The target is a chemotaxis protein from Streptococcus, possibly a single domain of it.

Target sequence: MGLISTILFLSAAKSSYELVSNRKAIMRNAQEAASESKRFNHLQAQLKDQLQNLQTEAQKISPLAQDLSYKAQAFGKEAQARAEQIQAQMEQAQAHVEELQAKIKASNKP

Starting minibinder, the first reference: HPAVVAAEAIHGAALIVLLYENSSPEKRRRVRRVARQLLALVEEAHEAGQRVARRRGRPDPDLEAAIAGYQEAIEILEEFLRRS

In silico complex, binder last:
């Protein structure tokens, strides 16, 4: 077992350790991203439950609160529809920009 | 669906203001307590949504709309608690 064989073995062991350490760092970052998404989804579920409880308690207090709760729910559906409309308008505008850019590049011939 | 929850939070804040104005002094104390609890939860959802958006790095219009909606709900609830 010569000195050269010992150096090659230690170099291979070091390289293997670095690969394992880098893989753990990549896995840790992915796990943190998943944890943040899970926390966000959990908080949204808690928020939705609290808002439903508020609407239920409001309905018990007065007829005016019942009417507002109904209108608030209807407005939520309209807000979602408007957000989808805005998103569609943004996608259409982006497609138009991409079309113009393609025409300019075709005219200039790289 | 996150943008729908945020819209519901905005309407919940408006419902709190309406309930407060139409409640007895005893019920008004309860309404303020609910408003503080809702504000804390919306603030946590807002921060968590921002963390998801920063890590994803890609545009997500539904998530961005939700973050903006949570911010609006926070502003309404903060103004309510300041004035009530």
């Amino acid at each position: 077992m010569g000195l050269i064989s010992t150096i090659l073995f230690l170099s291979a062991a070091k390289s293997s350790y670095e690969l394992v350490s880098n893989r753990k760092a990549i896995m840790r970052n992915a796990q943190e991203a998943a944890s943040e998404s899970k926390r966000f989804n959990h908080l949204q579920a808690q928020l939705k439950d609290q808002l439903q409880n508020l609407q239920t308690e409001a309905q018990k207090i007065s007829p005016l609160a019942q009417d507002l709760s109904y209108k608030a729910q209807a407005f939520g559906k309209e807000a979602q529809a408007r957000a989808e409309q805005i998103q569609a308008q943004m996608e259409q505008a982006q497609a138009h920009v991409e079309e113009l850019q393609a025409k300019i590049k075709a005219s200039n011939k790289p | 669906h996150p943008a729908v929850v945020a819209a519901e939070a905005i309407h919940g804040a408006a419902l709190i203001v309406l309930l407060y104005e139409n409640s007895s002094p005893e019920k008004r104390r309860r309404v303020r307590r609910v408003a503080r609890q809702l504000l804390a939860l919306v603030e946590e959802a807002h921060e968590a949504g921002q963390r998801v958006a920063r890590r994803r790095g890609r545009p997500d219009p539904d998530l961005e709309a939700a973050i903006a909606g949570y911010q609006e709900a926070i502003e309404i609830l903060e103004e309510f608690l300041r004035r009530s």

All structures and outcomes here are computed predictions, not experimental measurements.

## Design 1: positions 19 and 70

Benchmarked against the reference, a binder with Leu19 to Asp and Tyr70 to Leu ranks lower for predicted binding. In the reference, Leu19 rests against target Ala58, while Tyr70 covers target Phe40 and Leu47 and hydrogen-bonds to Gln44. The variant cannot be placed reliably. Either a charge at a nonpolar contact or the loss of the tyrosine could be responsible.

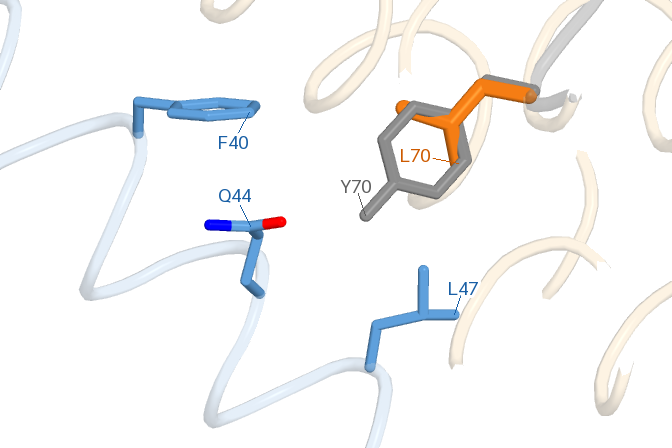
Binder Tyr70 (gray) to Leu (orange), overlaid on the reference pose, with target Phe40, Gln44 and Leu47 (blue). These views use one predicted model apiece and draw its polar contacts as dashes; the text counts only contacts that most of the models share.

## Design 2: position 2

Our model estimates that Pro2 to His boosts binding. At the start of binder helix 1, histidine keeps proline's contacts with target Phe40 and Gln44 and adds a hydrogen bond to Gln44. That bond plausibly outweighs the loss of a salt bridge between binder Glu44 and target Arg39. This design becomes the reference.

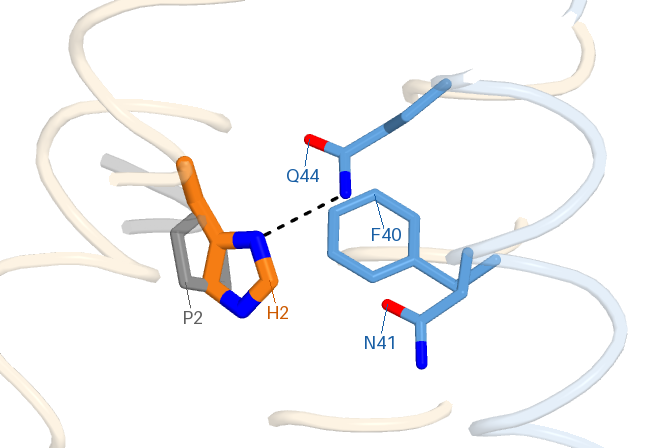
Binder Pro2 to His, with target Phe40, Asn41 and Gln44.

## Design 3: position 34

Predicted binding by the Val34 to Leu variant resembles that of the reference. On binder helix 2, valine has no consistent partner, and leucine only grazes target Gln50. The pose shifts and contacts form elsewhere, including the salt bridge to target Arg39, without net benefit. The reference stands.

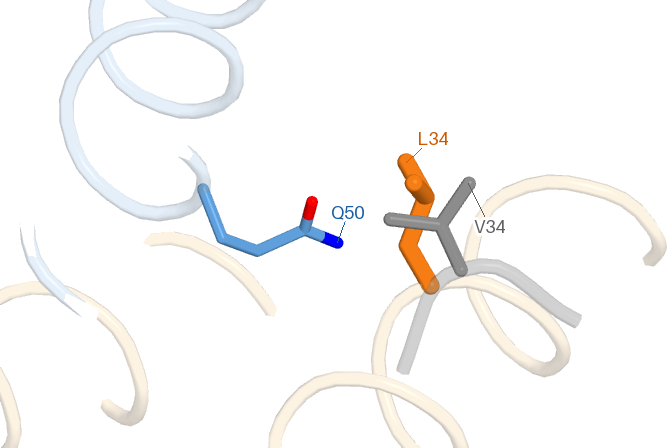
Binder Val34 to Leu, with target Gln50.

## Design 4: position 52

Incorporating Val52 to Thr is expected to reduce affinity. Valine, on binder helix 2, lies against target Glu36 and Phe40; with threonine, no dependable pose emerges. The two are similar in shape, which suggests that a hydroxyl is a poor substitute for a methyl beside the aromatic ring.

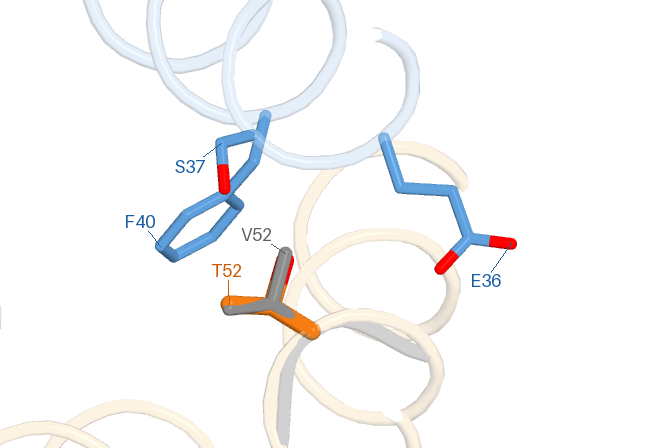
Binder Val52 to Thr, overlaid on the reference pose, with target Glu36, Ser37 and Phe40.

## Design 5: position 18

Here Leu18 to Met keeps modelled binding steady. This helix 1 side chain trades target Leu68 for Leu64 and Ala65, and binder Val4 picks up target Gln80. One nonpolar contact seems about as useful as the other, and leucine stays.

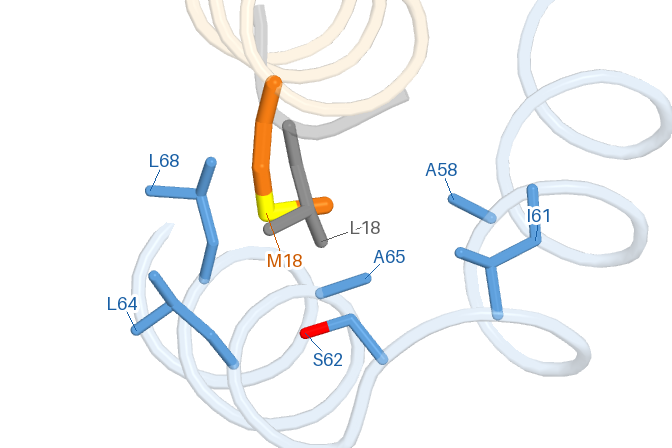
Binder Leu18 to Met, with target Leu64, Ala65 and Leu68.

## Design 6: position 16

Set against the reference, the Ile16 to Leu variant ranks about equally for predicted binding. Both isomers meet target Leu54, so their branching probably matters little. The pose moves and binder Arg55 gains a hydrogen bond to target Asn29, but the edit is not kept.

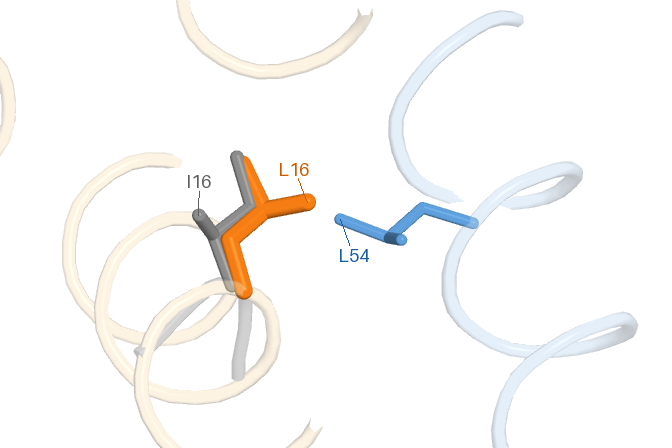
Binder Ile16 to Leu, with the old binder overlaid on the new pose beside target Leu54.

## Design 7: positions 55 and 63

Our model estimates that Arg55 to Lys with Leu63 to Phe greatly diminishes binding. Binder Arg55 forms salt bridges with target Glu32 and Glu36, and binder Leu63 touches target Phe40. The variant has no trustworthy pose. Lysine may span the two carboxylates less well, or phenylalanine may crowd its neighbours; the pair cannot separate these effects.

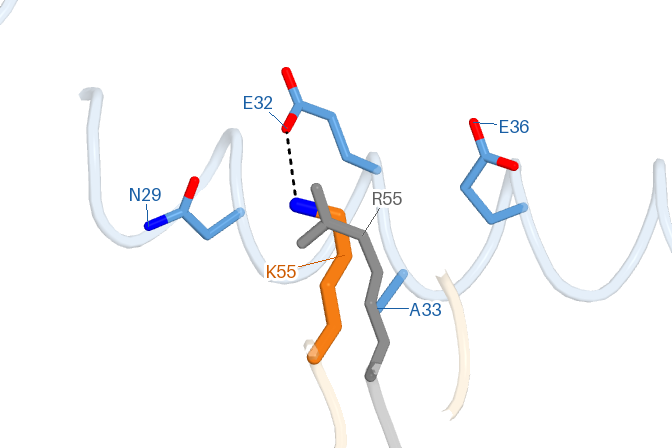
Binder Arg55 to Lys, with target Asn29, Glu32, Ala33 and Glu36.

## Design 8: position 45

Computed binding by the Ala45 to Thr variant surpasses that of the reference. From binder helix 2, alanine scarcely reaches target Phe40, Leu43 and Leu47. Threonine packs against all three and Gln44, apparently filling spare room. Binder Leu19 also gains target Ile61, and binder Glu44 regains its salt bridge. Thr45 joins His2 in the reference.

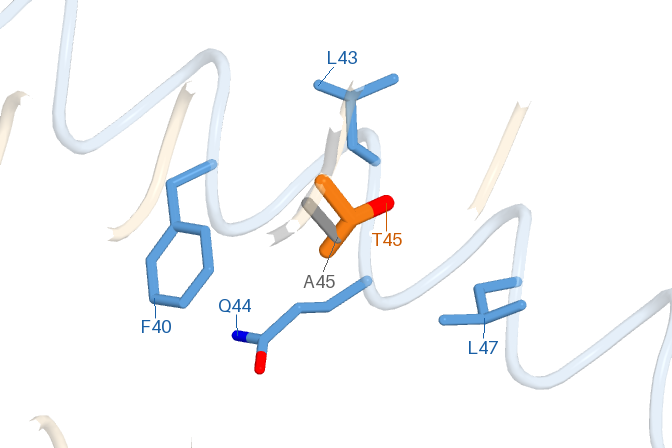
Binder Ala45 to Thr, with target Phe40, Leu43, Gln44 and Leu47.

## Design 9: position 49

Incorporating Gly49 to Phe is predicted to reduce affinity sharply. Glycine, one helical turn from binder Thr45, just brushes target Phe40. The variant finds no convincing placement, probably because the helices pass too close here to admit a ring.

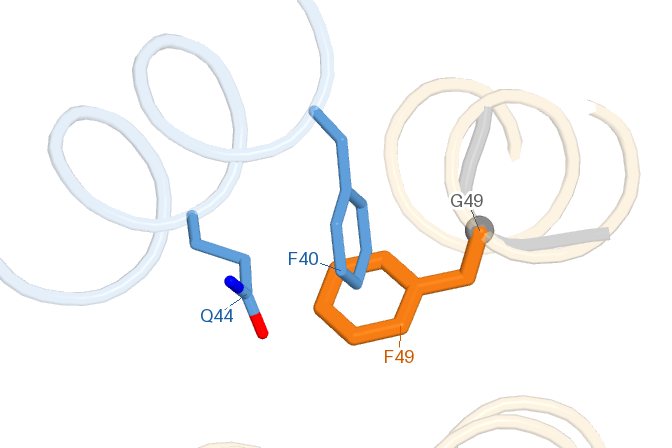
Binder Gly49 to Phe, overlaid on the reference pose, with target Phe40 and Gln44.

## Design 10: position 44

Here Glu44 to Arg leaves predicted binding about level. Reversing the charge removes the salt bridge to target Arg39 but preserves packing against target Leu43. The bridge therefore appears to contribute little, as is common for charges exposed to water. The reference keeps glutamate.

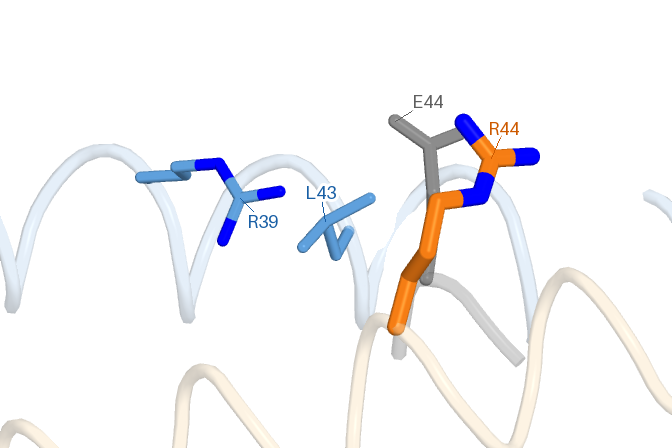
Binder Glu44 to Arg, with target Arg39 and Leu43.

## Design 11: positions 11 and 22

Benchmarked against the reference, His11 to Gly with Asn22 to His ranks about equally for modelled binding. Binder His11 contacts target Leu68, Ser69 and Ala72 and hydrogen-bonds to the Ser69 backbone, whereas glycine only skims that surface. Binder position 22 also loses target Ile61. The contacts do not explain why these losses cost so little. This pair is not carried forward.

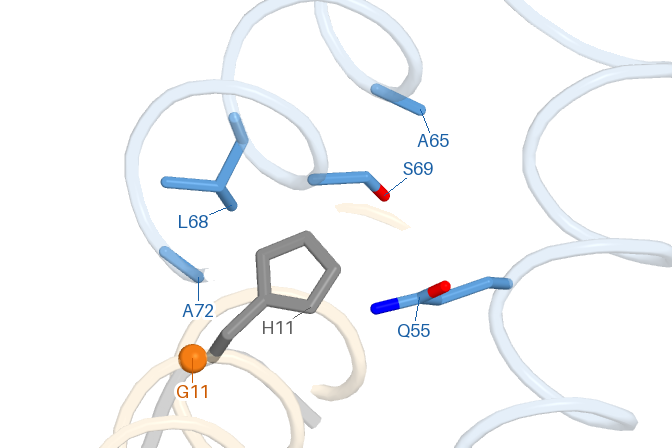
Binder His11 to Gly, with target Leu68, Ser69 and Ala72.

## Design 12: position 48

Our model estimates that Ala48 to Ile diminishes binding. Isoleucine keeps alanine's contact with target Phe40 and adds Leu43, but the pose shifts and binder Thr45 loses target Gln44. The extra bulk may push helix 2 out of a closer fit.

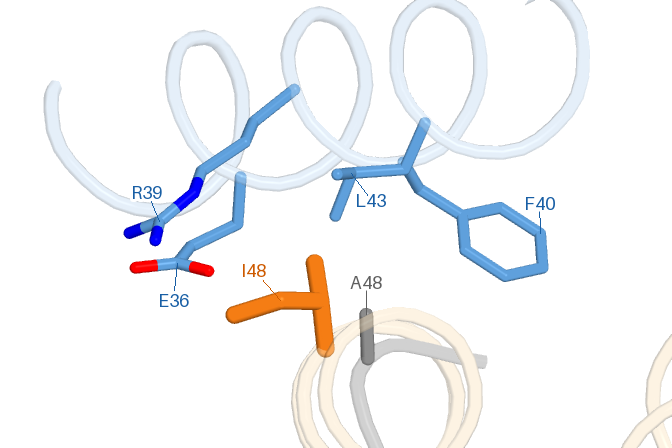
Binder Ala48 to Ile, with target Glu36, Arg39, Phe40 and Leu43.

## Design 13: positions 9 and 19

With Ala9 to Ile and Leu19 to Phe, predicted binding trails that of the reference. Ile9 firms up a faint contact with target Leu47. Phe19 keeps target Ala58 and exchanges Ile61 for Leu54, Glu57 and Ala65. Meanwhile, binder Leu38, Val42 and Thr45 lose target Leu51, Leu47 and Gln44, respectively. Enlarging helix 1 seems to cost packing along helix 2, though neither edit can be singled out.

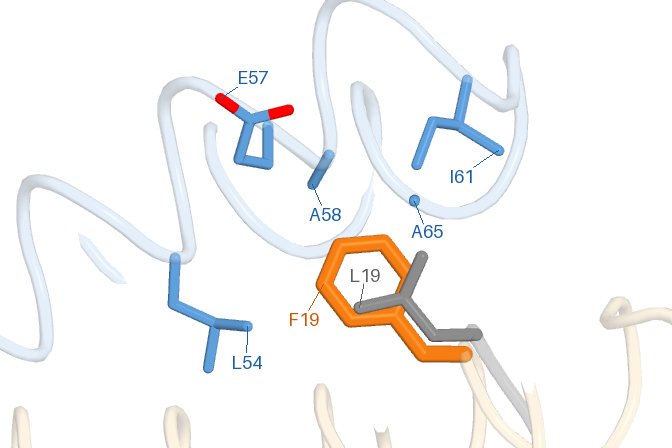
Binder Leu19 to Phe, with target Leu54, Glu57, Ala58, Ile61 and Ala65.

## Design 14: positions 11 and 34

Incorporating His11 to Gly with Val34 to Leu is expected to boost affinity. Glycine gives up histidine's packing and hydrogen bond, only grazing target Ala72 and Gly76. Leu34 reaches target Leu54 and Glu57, where valine had no steady contact. In the shifted pose, binder Ala7 meets target Gln80 and binder Ile10 meets target Phe75 and Gly76, while binder Leu15 and Leu19 each lose a contact.

Neither edit helped in designs 3 and 11, so they may cooperate, with glycine letting the binder settle where leucine can reach. Design 3 lacked Thr45, however, leaving this uncertain. Both edits enter the reference.

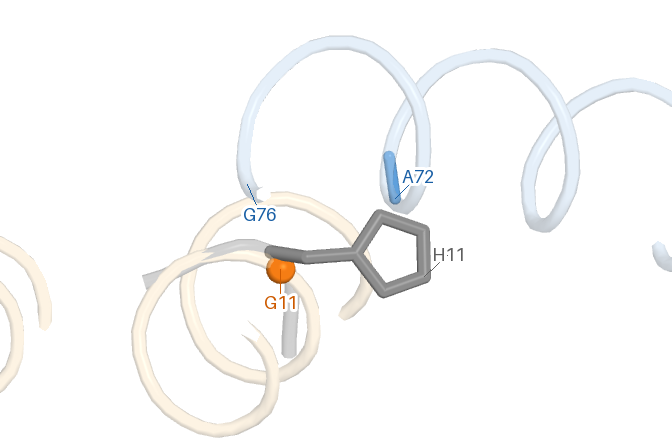
Binder His11 to Gly, with the old binder overlaid on the new pose beside target Ala72 and Gly76.

## Design 15: positions 38 and 45

Here Leu38 to Gln with Thr45 to Trp lowers computed binding severely. In the reference, Leu38 sits against target Leu51, and Thr45 fits among target Phe40, Leu43 and Gln44. No reliable complex is predicted for the variant. Glutamine brings polarity to a hydrophobic contact and tryptophan probably overfills a small space; either could account for the drop.

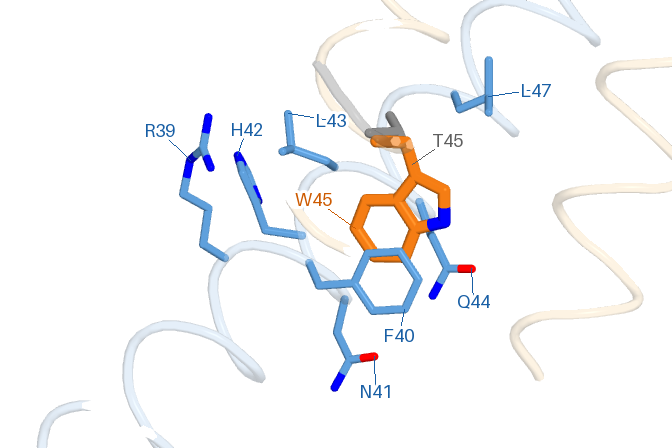
Binder Thr45 to Trp, overlaid on the reference pose, with target Phe40, Leu43, Gln44 and Leu47.

## Design 16: position 72

Compared with the reference, the Glu72 to Ile variant ranks higher for predicted binding. On binder helix 3, glutamate lightly touches target Phe75, Ala79 and Arg82, and isoleucine is similarly marginal against target Ala79 and Ala83. A close approach of like charges, binder Arg51 and target Arg39, disappears. That relief, or a nonpolar group near the alanines, may help, but the direct contacts explain little. The edit is kept.

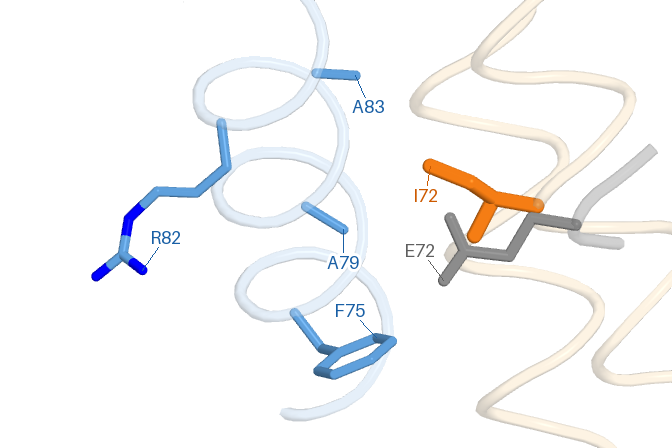
Binder Glu72 to Ile, with target Phe75, Ala79, Arg82 and Ala83.

## What the predictions favor

Design 16 is the best overall, with a confidently modelled interface and predicted binding far above the start. It carries Pro2 to His, His11 to Gly, Val34 to Leu, Ala45 to Thr and Glu72 to Ile.

Final sequence: HHAVVAAEAIGGAALIVLLYENSSPEKRRRVRRLARQLLALVEETHEAGQRVARRRGRPDPDLEAAIAGYQIAIEILEEFLRRS

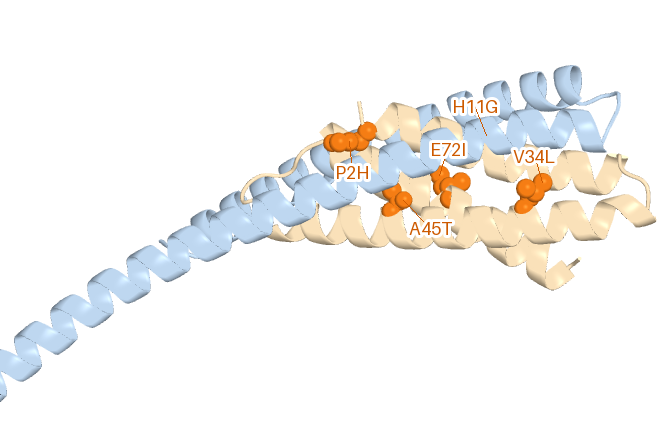
The final complex, with the target pale blue, the binder pale orange and side chains that differ from the start as orange spheres.

The predictions favor a close fit around target Phe40, Leu43, Gln44 and Leu47. Binder His2 and Tyr70 supply rings that also hydrogen-bond to target Gln44. Nearby, the binder does best with modestly sized Thr45, small Ala48 and Gly49, and nonpolar Val52.

Hydrophobic binder residues 10, 15, 16, 18, 19, 34, 38, 41 and 42 extend the interface, and similar side chains are tolerated at 16 and 18. Gly11 paired with Leu34 is favored, as is Ile72 at the edge. Binder Arg55 complements target Glu32 and Glu36, whereas the charge at binder position 44 seems dispensable.

The predictions argue against bulk at binder positions 48 and 49 and a hydroxyl at 52. Less certainly, because the evidence comes from paired edits, they also disfavor polar replacements for Leu19 or Leu38, large side chains at 9, 19, 45 or 63, and shortening Arg55 or Tyr70.